The site on this Fusobacterium DUF5348 domain-containing protein posed a mixed chemical problem. Its strands displayed tryptophans and aliphatic side chains among charged groups, so an antibody had to cover greasy surface without stranding charges away from water.

Target: MKKEGVIFFNENLKRYDIGFTTEDNEENYGGLHAGEIFKWWNSESWKWESVRIEYNSDNDTWYLIGENNVKYPVWENMLVRI

Starting antibody Fv: VH: QVQLQESGPGLVKPSETLSLTCTVSGGSKRLNLYYWGWIRQPPGKGLEWIGSIVAGTITDYNPSLKSRVTISVDTSKNQFSLKMNSMTAADTAVYYCARDNASLRLPGESFLDSPFAYWGQGTLVTVSS VL: QSALTQPPSVSGAPGQRVAISCTGSSANIGAGNYVHWYQQLPRTAPKLLIYGNSNRPSGVPDRFSGSQSGTSASLVITGLQPEDEADYFCQSLDISIRGAVFGTGTKVTVL

A model of the two together, with the target as the first chain:
Amino acid sequence: MKKEGVIFFNENLKRYDIGFTTEDNEENYGGLHAGEIFKWWNSESWKWESVRIEYNSDNDTWYLIGENNVKYPVWENMLVRI
Amino acid sequence: QVQLQESGPGLVKPSETLSLTCTVSGGSKRLNLYYWGWIRQPPGKGLEWIGSIVAGTITDYNPSLKSRVTISVDTSKNQFSLKMNSMTAADTAVYYCARDNASLRLPGESFLDSPFAYWGQGTLVTVSS
Amino acid sequence: QSALTQPPSVSGAPGQRVAISCTGSSANIGAGNYVHWYQQLPRTAPKLLIYGNSNRPSGVPDRFSGSQSGTSASLVITGLQPEDEADYFCQSLDISIRGAVFGTGTKVTVL
């Protein structure tokens, strides 16, 4: 169980991060690292789906690996649960 | 501490488009982190959910209204908006904006299952020739 | 199917107990989704009264309690006070419409 939040690119950390809400302030996850697993809300299927975030140093890109090893780009404003 | 205030025209002619804005104060400027809803109430009647938005882009709409409703968030203006096309007399109602409170979220609960913890005061919209 | 059913009205004398039913379906309460309750005093916006079936936000007196079973929920007011005269609405997530559904509303009258 766990925190729900929104993906954004953290310019200070130069990596994707998750913004969480609290009653008075927001807090950030603190930057996602390659190999971390979380769920994202797929609004077309209307369910949570598991993904792992990875980094390709050859072309400086972040990507997601989902079920059946399907690759996705990472995008801002993904709703996630970690 | 968060305060919500609806604003927009009090009178709309039949067939025209309603535009309402919910101005947010006293809370986080990162509006895309919250679950927002528009709810309406015809005079003397019950509450009807119009639609919701989370993550600034993920929308769900009441199926009976979906063809003519657009909900959006503009984080730079601290605004949450509703547009509803093709207004009729049946759309006369008090319109409310509302937001969740992540502090009330129970273990395993999703934003979709969250209560509307904060409400604006409501704005009456009358559809009349 | 797009509304939770509530009795139109209930009444009680000061100090008495009243209960408000909220009847849903397998698409909402019966899917295991939480029930929330809102109190609406005359000419005011709704206010969250009970969330997650049975939890009270800060400032809500403990004479208000909620419960859920099967496809239905109940709000109970004990020690009824004159200020409890209001409309009460339940609300749950409905998976068939992918969104919120409110109850039809109950007017509580204090005699």

All structures and outcomes here were predicted by computer, and none was tested experimentally. HC and LC mark the antibody's heavy and light chains, each numbered sequentially; residues without a chain label belong to the target.

## Step 1: HC 103

HC Ser103Ala removed a CDR-H3 hydroxyl from a residue that hydrogen-bonded to the Glu23 backbone. The design ranked better and became the current lead. Alanine still rested against Glu23, suggesting that the bond had been dispensable.

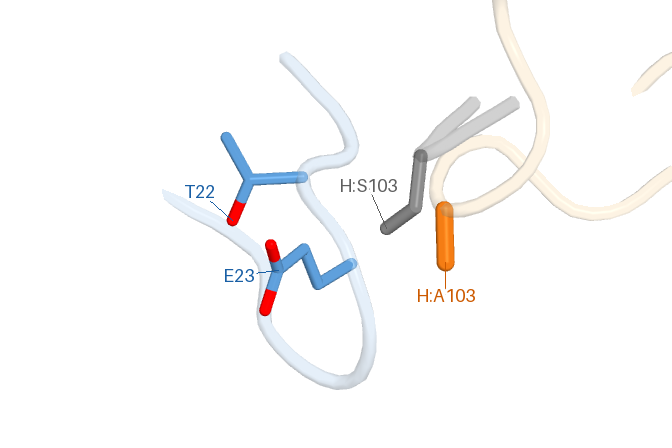
HC Ser103Ala beside Thr22 and Glu23, with the old side chain gray, the new one orange and target residues blue. Each close-up shows one of several predicted models, with close polar atoms joined by dashes; the text counts only contacts that most of the models share.

## Step 2: HC 34/109, LC 93/98

HC Tyr34Phe/Glu109Pro came with LC Leu93Phe/Arg98Gln. The tyrosine had touched Thr21 and bonded to Glu26, while the glutamate grazed Arg81. Both LC residues lay against Trp46, the arginine also bonding to the Glu44 backbone.

The modelled interface deteriorated. Proline bonded to Trp48 and glutamine to Trp46, perhaps too little to repay the lost bonds to Glu26 and Glu44, and from HC Asp60 to Trp46.

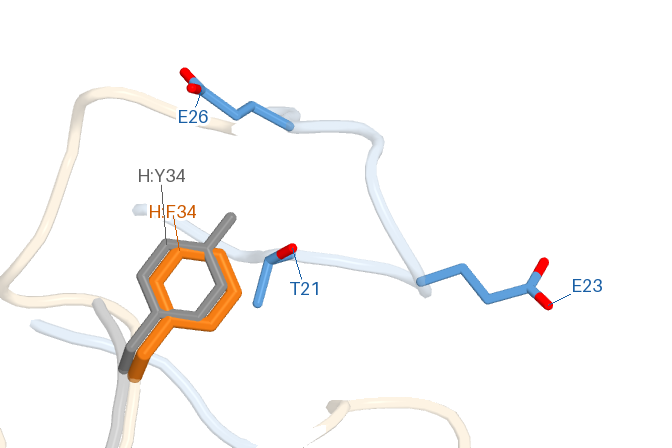
HC Tyr34Phe with Thr21, Glu23 and Glu26.

## Step 3: HC 34/57

HC Tyr34Ser/Thr57Phe replaced the same tyrosine and a CDR-H2 threonine that brushed Asn77. The pair ranked far worse. Phenylalanine reached Asn77, but serine had no stable partner, and contacts with Val6, Glu26 and Leu79 fell away elsewhere. The tyrosine ring may have braced the surrounding loops.

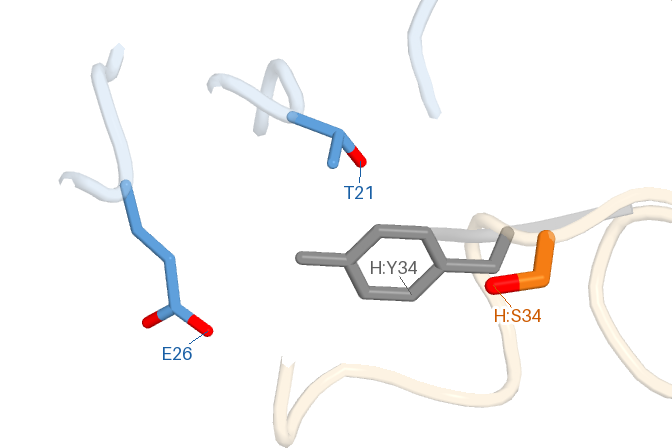
HC Tyr34Ser with Thr21 and Glu26.

## Step 4: HC 34/105/110/111

HC Tyr34Val/Arg105Tyr/Ser110Thr/Phe111Asn changed that tyrosine, an arginine skimming Glu4, a serine near Trp48 and Arg81, and a phenylalanine nestled against Trp41, Trp48 and Leu79. The set was predicted to be strongly deleterious. The new tyrosine met Met1, but valine and threonine held nothing, and asparagine kept only Trp41. Lost aromatic packing probably contributed.

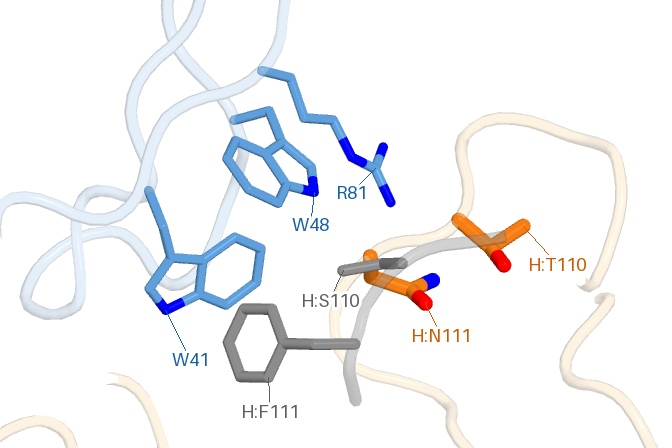
HC Phe111Asn/Ser110Thr with Trp41, Trp48 and Arg81, the old binder overlaid on the new pose.

## Step 5: HC 108

HC Gly108Leu added a side chain at a CDR-H3 position lacking lasting target contact. It was predicted to be neutral and was not kept. Its new bond to Arg81 used the backbone, so the side chain apparently added little.

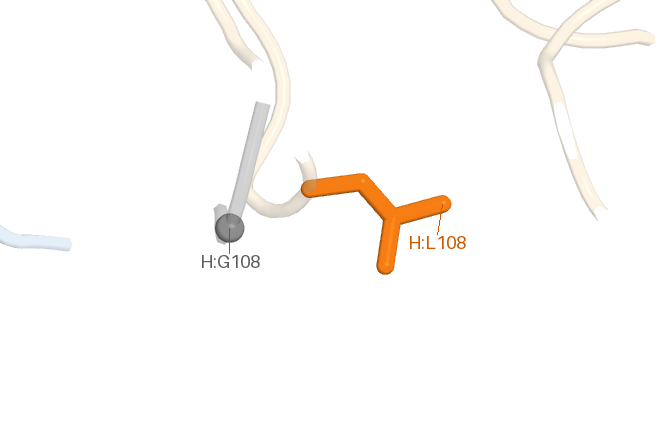
HC Gly108Leu, the old binder overlaid on the new pose.

## Step 6: LC 93

LC Leu93Lys put a charge where CDR-L3 leaned on Trp46. The ranking hardly moved, and the current lead stayed. Lysine preserved the contact, plausibly through its methylene groups.

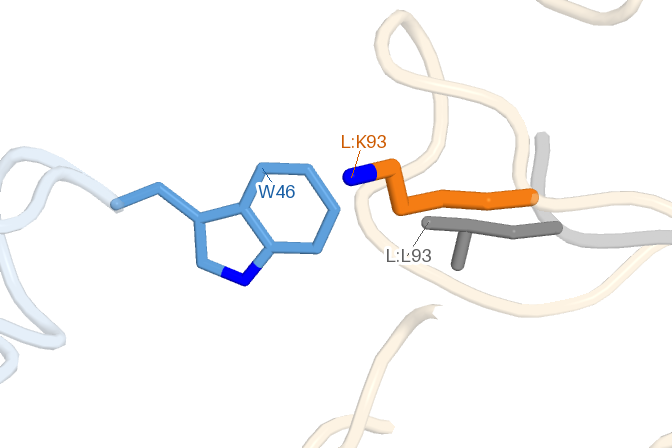
LC Leu93Lys beside Trp46.

## Step 7: HC 30

HC Arg30Gly deleted a CDR-H1 side chain that lay along Glu26 and bonded to Asn28. This was expected to reduce affinity sharply. Glycine only grazed Glu26, and despite new contacts elsewhere, HC Ser28 and HC Asn32 lost their bonds to Glu26 and Asn77. Arginine seemed to organize the loop's polar network.

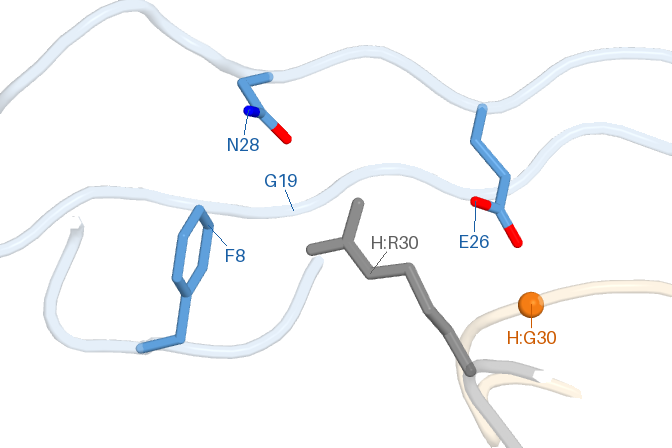
HC Arg30Gly with Phe8, Gly19, Glu26 and Asn28.

## Step 8: HC 108/112

HC Gly108Leu/Leu112Pro altered the unengaged glycine and a leucine touching Trp46. The design ranked about level and was set aside. The Arg81 bond returned, proline met Trp41, Trp48 and Leu79, and HC Phe111 reached Trp46. Losing the bond between HC Asp60 and Trp46 may have offset these gains.

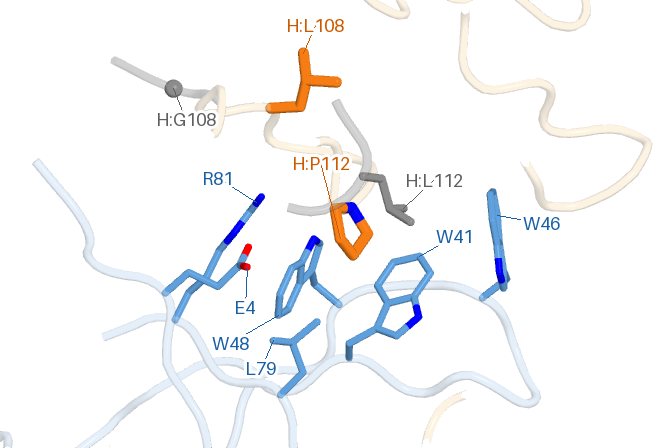
HC Gly108Leu/Leu112Pro with Trp41, Trp46, Trp48, Leu79 and Arg81.

## Step 9: HC 54/56/108/112

HC Val54Ile/Gly56Ser/Gly108Leu/Leu112Pro repeated that pair and also changed two CDR-H2 residues, a valine on Leu79 and a glycine without a partner. The modelled interface improved, and all four edits entered the current lead.

The repeated pair made the same contacts as before, isoleucine stayed on Leu79, and serine remained unengaged. Comparison with step 8 implicated the CDR-H2 edits, possibly through fuller packing or loop shape, without separating them.

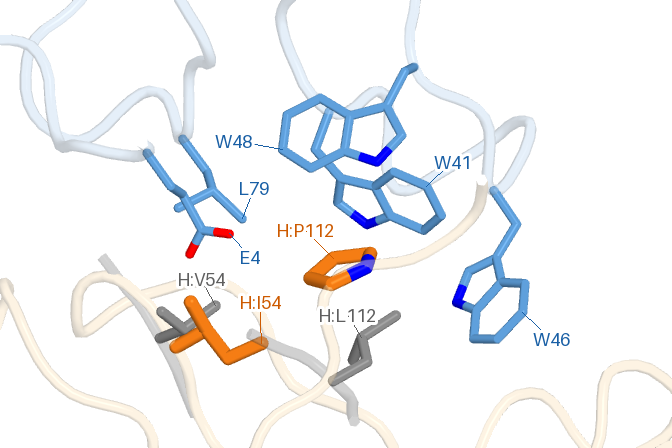
HC Val54Ile/Leu112Pro with Glu4, Trp41, Trp46, Trp48 and Leu79.

## Step 10: HC 34/99/102/110

HC Tyr34Arg/Arg99Pro/Ala102Gln/Ser110Tyr replaced the tyrosine and alanine touching Thr21, an arginine salt-bridged to Asp24, and a serine whose backbone bonded to Trp48. The result was far inferior by the score. The new arginine engaged Thr21 and the new tyrosine Lys2 and Arg81, but proline and glutamine found no partners. The antibody shifted, losing contacts with Trp41, Trp46 and Trp48, which likely outweighed the gains.

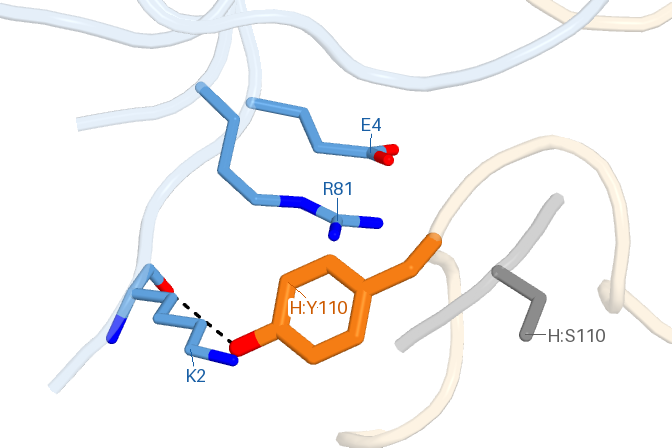
HC Ser110Tyr with Lys2, Glu4 and Arg81, the old binder overlaid on the new pose.

## Step 11: HC 103

HC Ala103Glu revisited an alanine now only brushing Glu23. It ranked worse. Glutamate reached Thr22 but placed its negative charge near Glu23, making repulsion the likely cause.

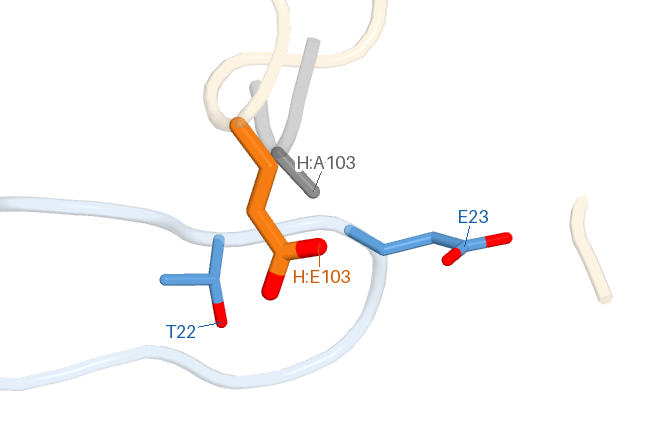
HC Ala103Glu beside Thr22 and Glu23.

## Step 12: HC 33/108

HC Leu33Pro/Leu108Phe exchanged one leucine seated against Val6, Gly19, Thr21 and Glu26 and another whose backbone bonded to Arg81. The modelled interface deteriorated greatly. Phenylalanine added packing against Lys2 and Arg81, but proline retained only Val6 and Thr21, and HC Ser28 lost its Glu26 bond. Proline may have distorted CDR-H1.

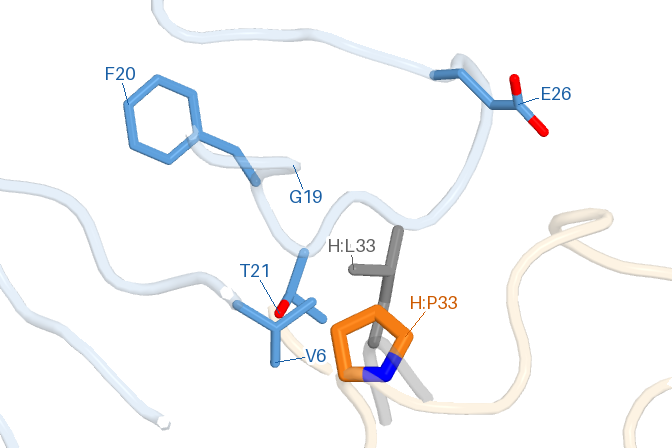
HC Leu33Pro with Val6, Gly19, Phe20, Thr21 and Glu26.

## Step 13: HC 109

HC Glu109Tyr replaced a glutamate at the fringe of Arg81. The edit was predicted to be deleterious. Tyrosine made no lasting contact, neighbouring residues rearranged over the tryptophans, and HC Tyr35 lost a bond to Glu4, suggesting an indirect effect through loop shape.

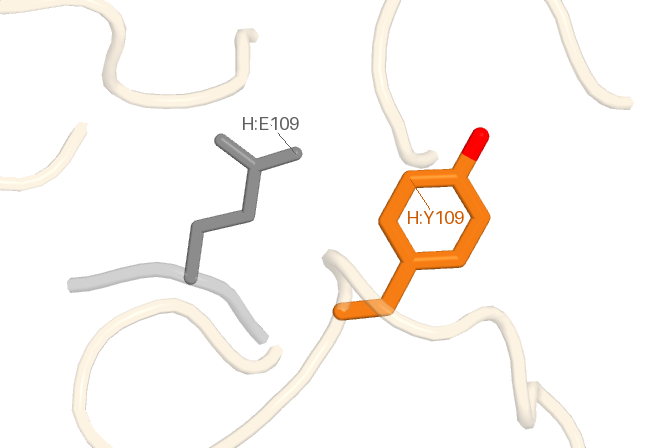
HC Glu109Tyr, the old binder overlaid on the new pose.

## Step 14: HC 112, LC 94

HC Pro112Asp and LC Asp94Tyr changed the proline covering Trp41, Trp48 and Leu79 and an aspartate skirting Trp46. Together they were expected to reduce affinity. Tyrosine was unengaged, while the new aspartate paired with Arg81 and bonded through its backbone to the like-charged Glu4. The salt bridge probably could not repay that repulsion and the lost packing.

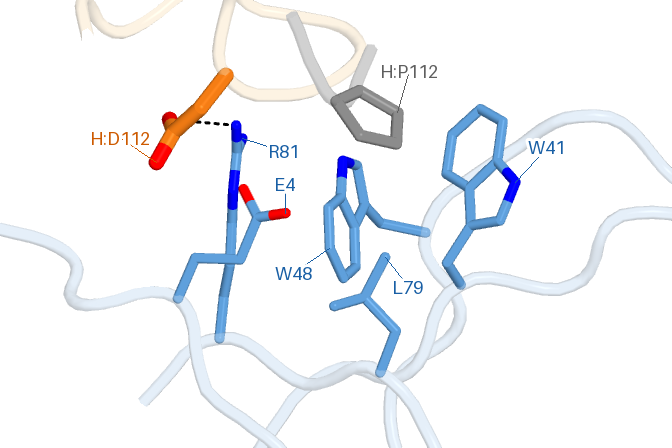
HC Pro112Asp with Glu4, Trp41, Trp48, Leu79 and Arg81.

## Step 15: HC 60/104

HC Asp60Ile/Leu104Gly replaced an aspartate hydrogen-bonded to Trp46 and a leucine with no persistent target contact. The design was superior by the score and became the current lead. Isoleucine lay against Trp46, and glycine remained unengaged. A nonpolar neighbour may have suited the indole ring better, although neither edit was tried alone.

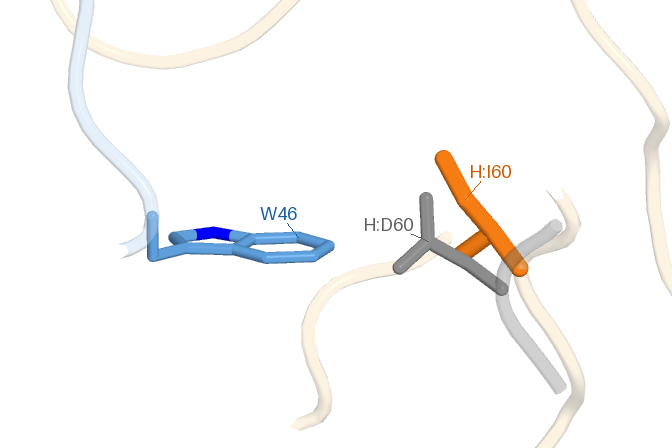
HC Asp60Ile beside Trp46.

## Step 16: HC 34/102/104/112

HC Tyr34Asn/Ala102Glu/Gly104Ile/Pro112Leu changed the tyrosine on Thr21 and Glu26, the alanine on Thr21, the new glycine, and the proline on Trp41, Trp48 and Leu79. It ranked far worse. Leucine touched Trp41 and Trp46, glutamate grazed Thr21 and Glu23, and the others held nothing. The pose moved and CDR-H1 lost hydrogen bonds, a plausible source of the decline.

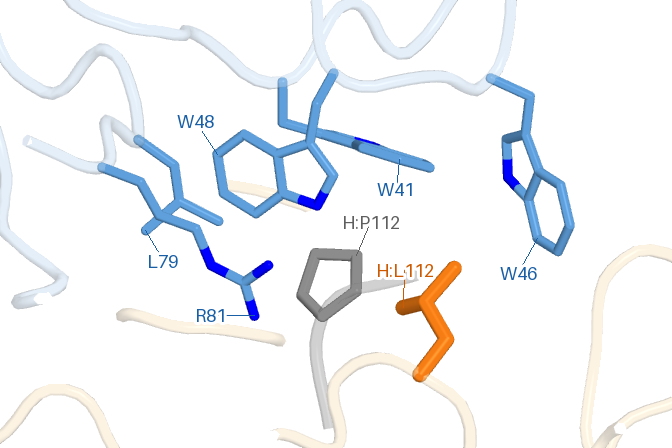
HC Pro112Leu with Trp41, Trp46, Trp48, Leu79 and Arg81.

## Step 17: HC 28, LC 98

HC Ser28Arg and LC Arg98Lys altered a serine bonded to Glu26 and an arginine resting on Trp46. The pair was predicted to be neutral and was not adopted. Lysine kept Trp46, while the new arginine lay against Asp24 and Glu26 and bonded to the Asp24 backbone, apparently an even trade.

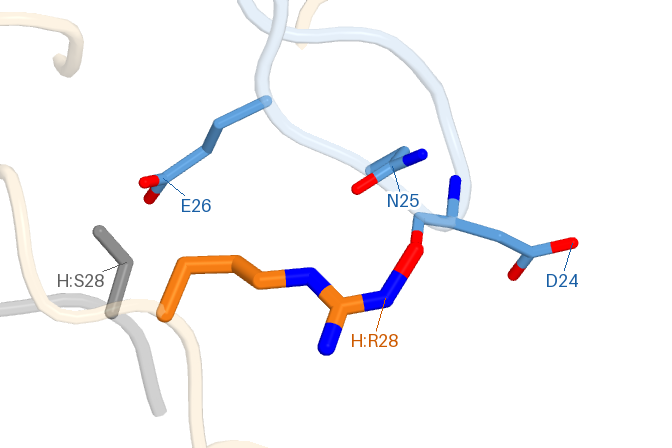
HC Ser28Arg with Asp24, Asn25 and Glu26.

## Step 18: LC 98

LC Arg98Trp swapped that arginine on Trp46 for a large aromatic. It ranked worse and was dropped. Tryptophan also touched Trp46, so the contacts left the decline unexplained.

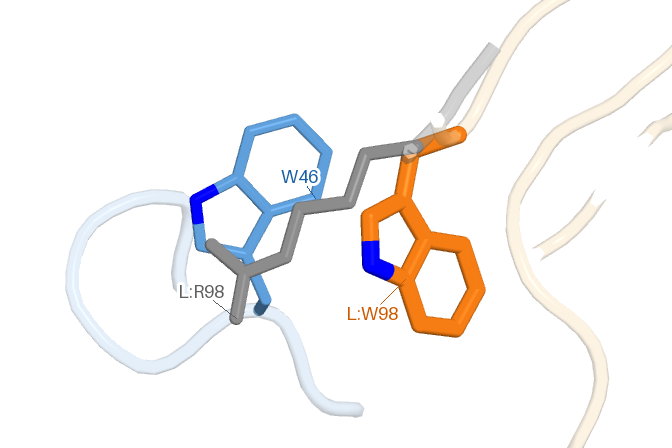
LC Arg98Trp beside Trp46.

## What the predictions favored

The best design, from step 15, ranked far better than the start and had a confidently predicted interface. It carried HC Val54Ile/Gly56Ser/Asp60Ile/Ser103Ala/Leu104Gly/Gly108Leu/Leu112Pro.

Final sequence: VH: QVQLQESGPGLVKPSETLSLTCTVSGGSKRLNLYYWGWIRQPPGKGLEWIGSIIASTITIYNPSLKSRVTISVDTSKNQFSLKMNSMTAADTAVYYCARDNAAGRLPLESFPDSPFAYWGQGTLVTVSS VL: QSALTQPPSVSGAPGQRVAISCTGSSANIGAGNYVHWYQQLPRTAPKLLIYGNSNRPSGVPDRFSGSQSGTSASLVITGLQPEDEADYFCQSLDISIRGAVFGTGTKVTVL

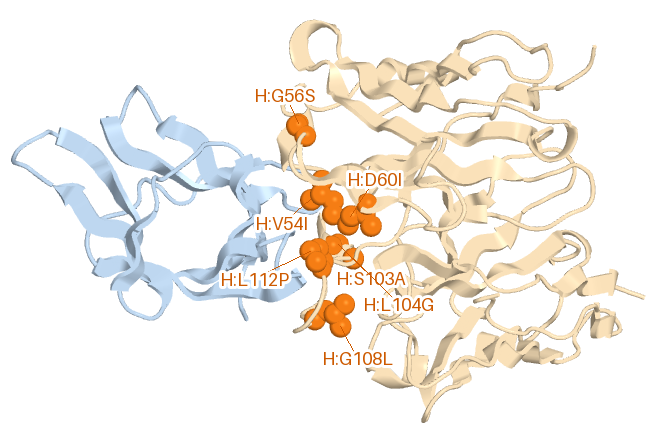
The final complex, with the target pale blue, the binder pale orange and side chains that differ from the start as orange spheres.

The predictions favored nonpolar cover for Trp41, Trp46, Trp48 and Leu79, supplied by isoleucines at HC 54, 58 and 60 together with HC Phe111 and HC Pro112. Beside Trp46, LC 98 suited a long, flexible arginine or lysine.

Along the strands bearing Thr21, Glu26 and Asn28, they favored preserving CDR-H1: hydrogen-bonding HC Arg30, aliphatic HC Leu33 and aromatic HC Tyr34. Every design lacking that tyrosine ranked lower, though each carried other edits too. Near Glu23, a small, uncharged residue at HC 103 fared best.

They disfavored glycine at HC 30, glutamate at HC 103, tyrosine at HC 109 and tryptophan at LC 98, and, less certainly, proline at HC 33 and polar replacements at HC 111 or 112. New polar contacts did not rescue designs that gave up the central nonpolar packing or the CDR-H1 network.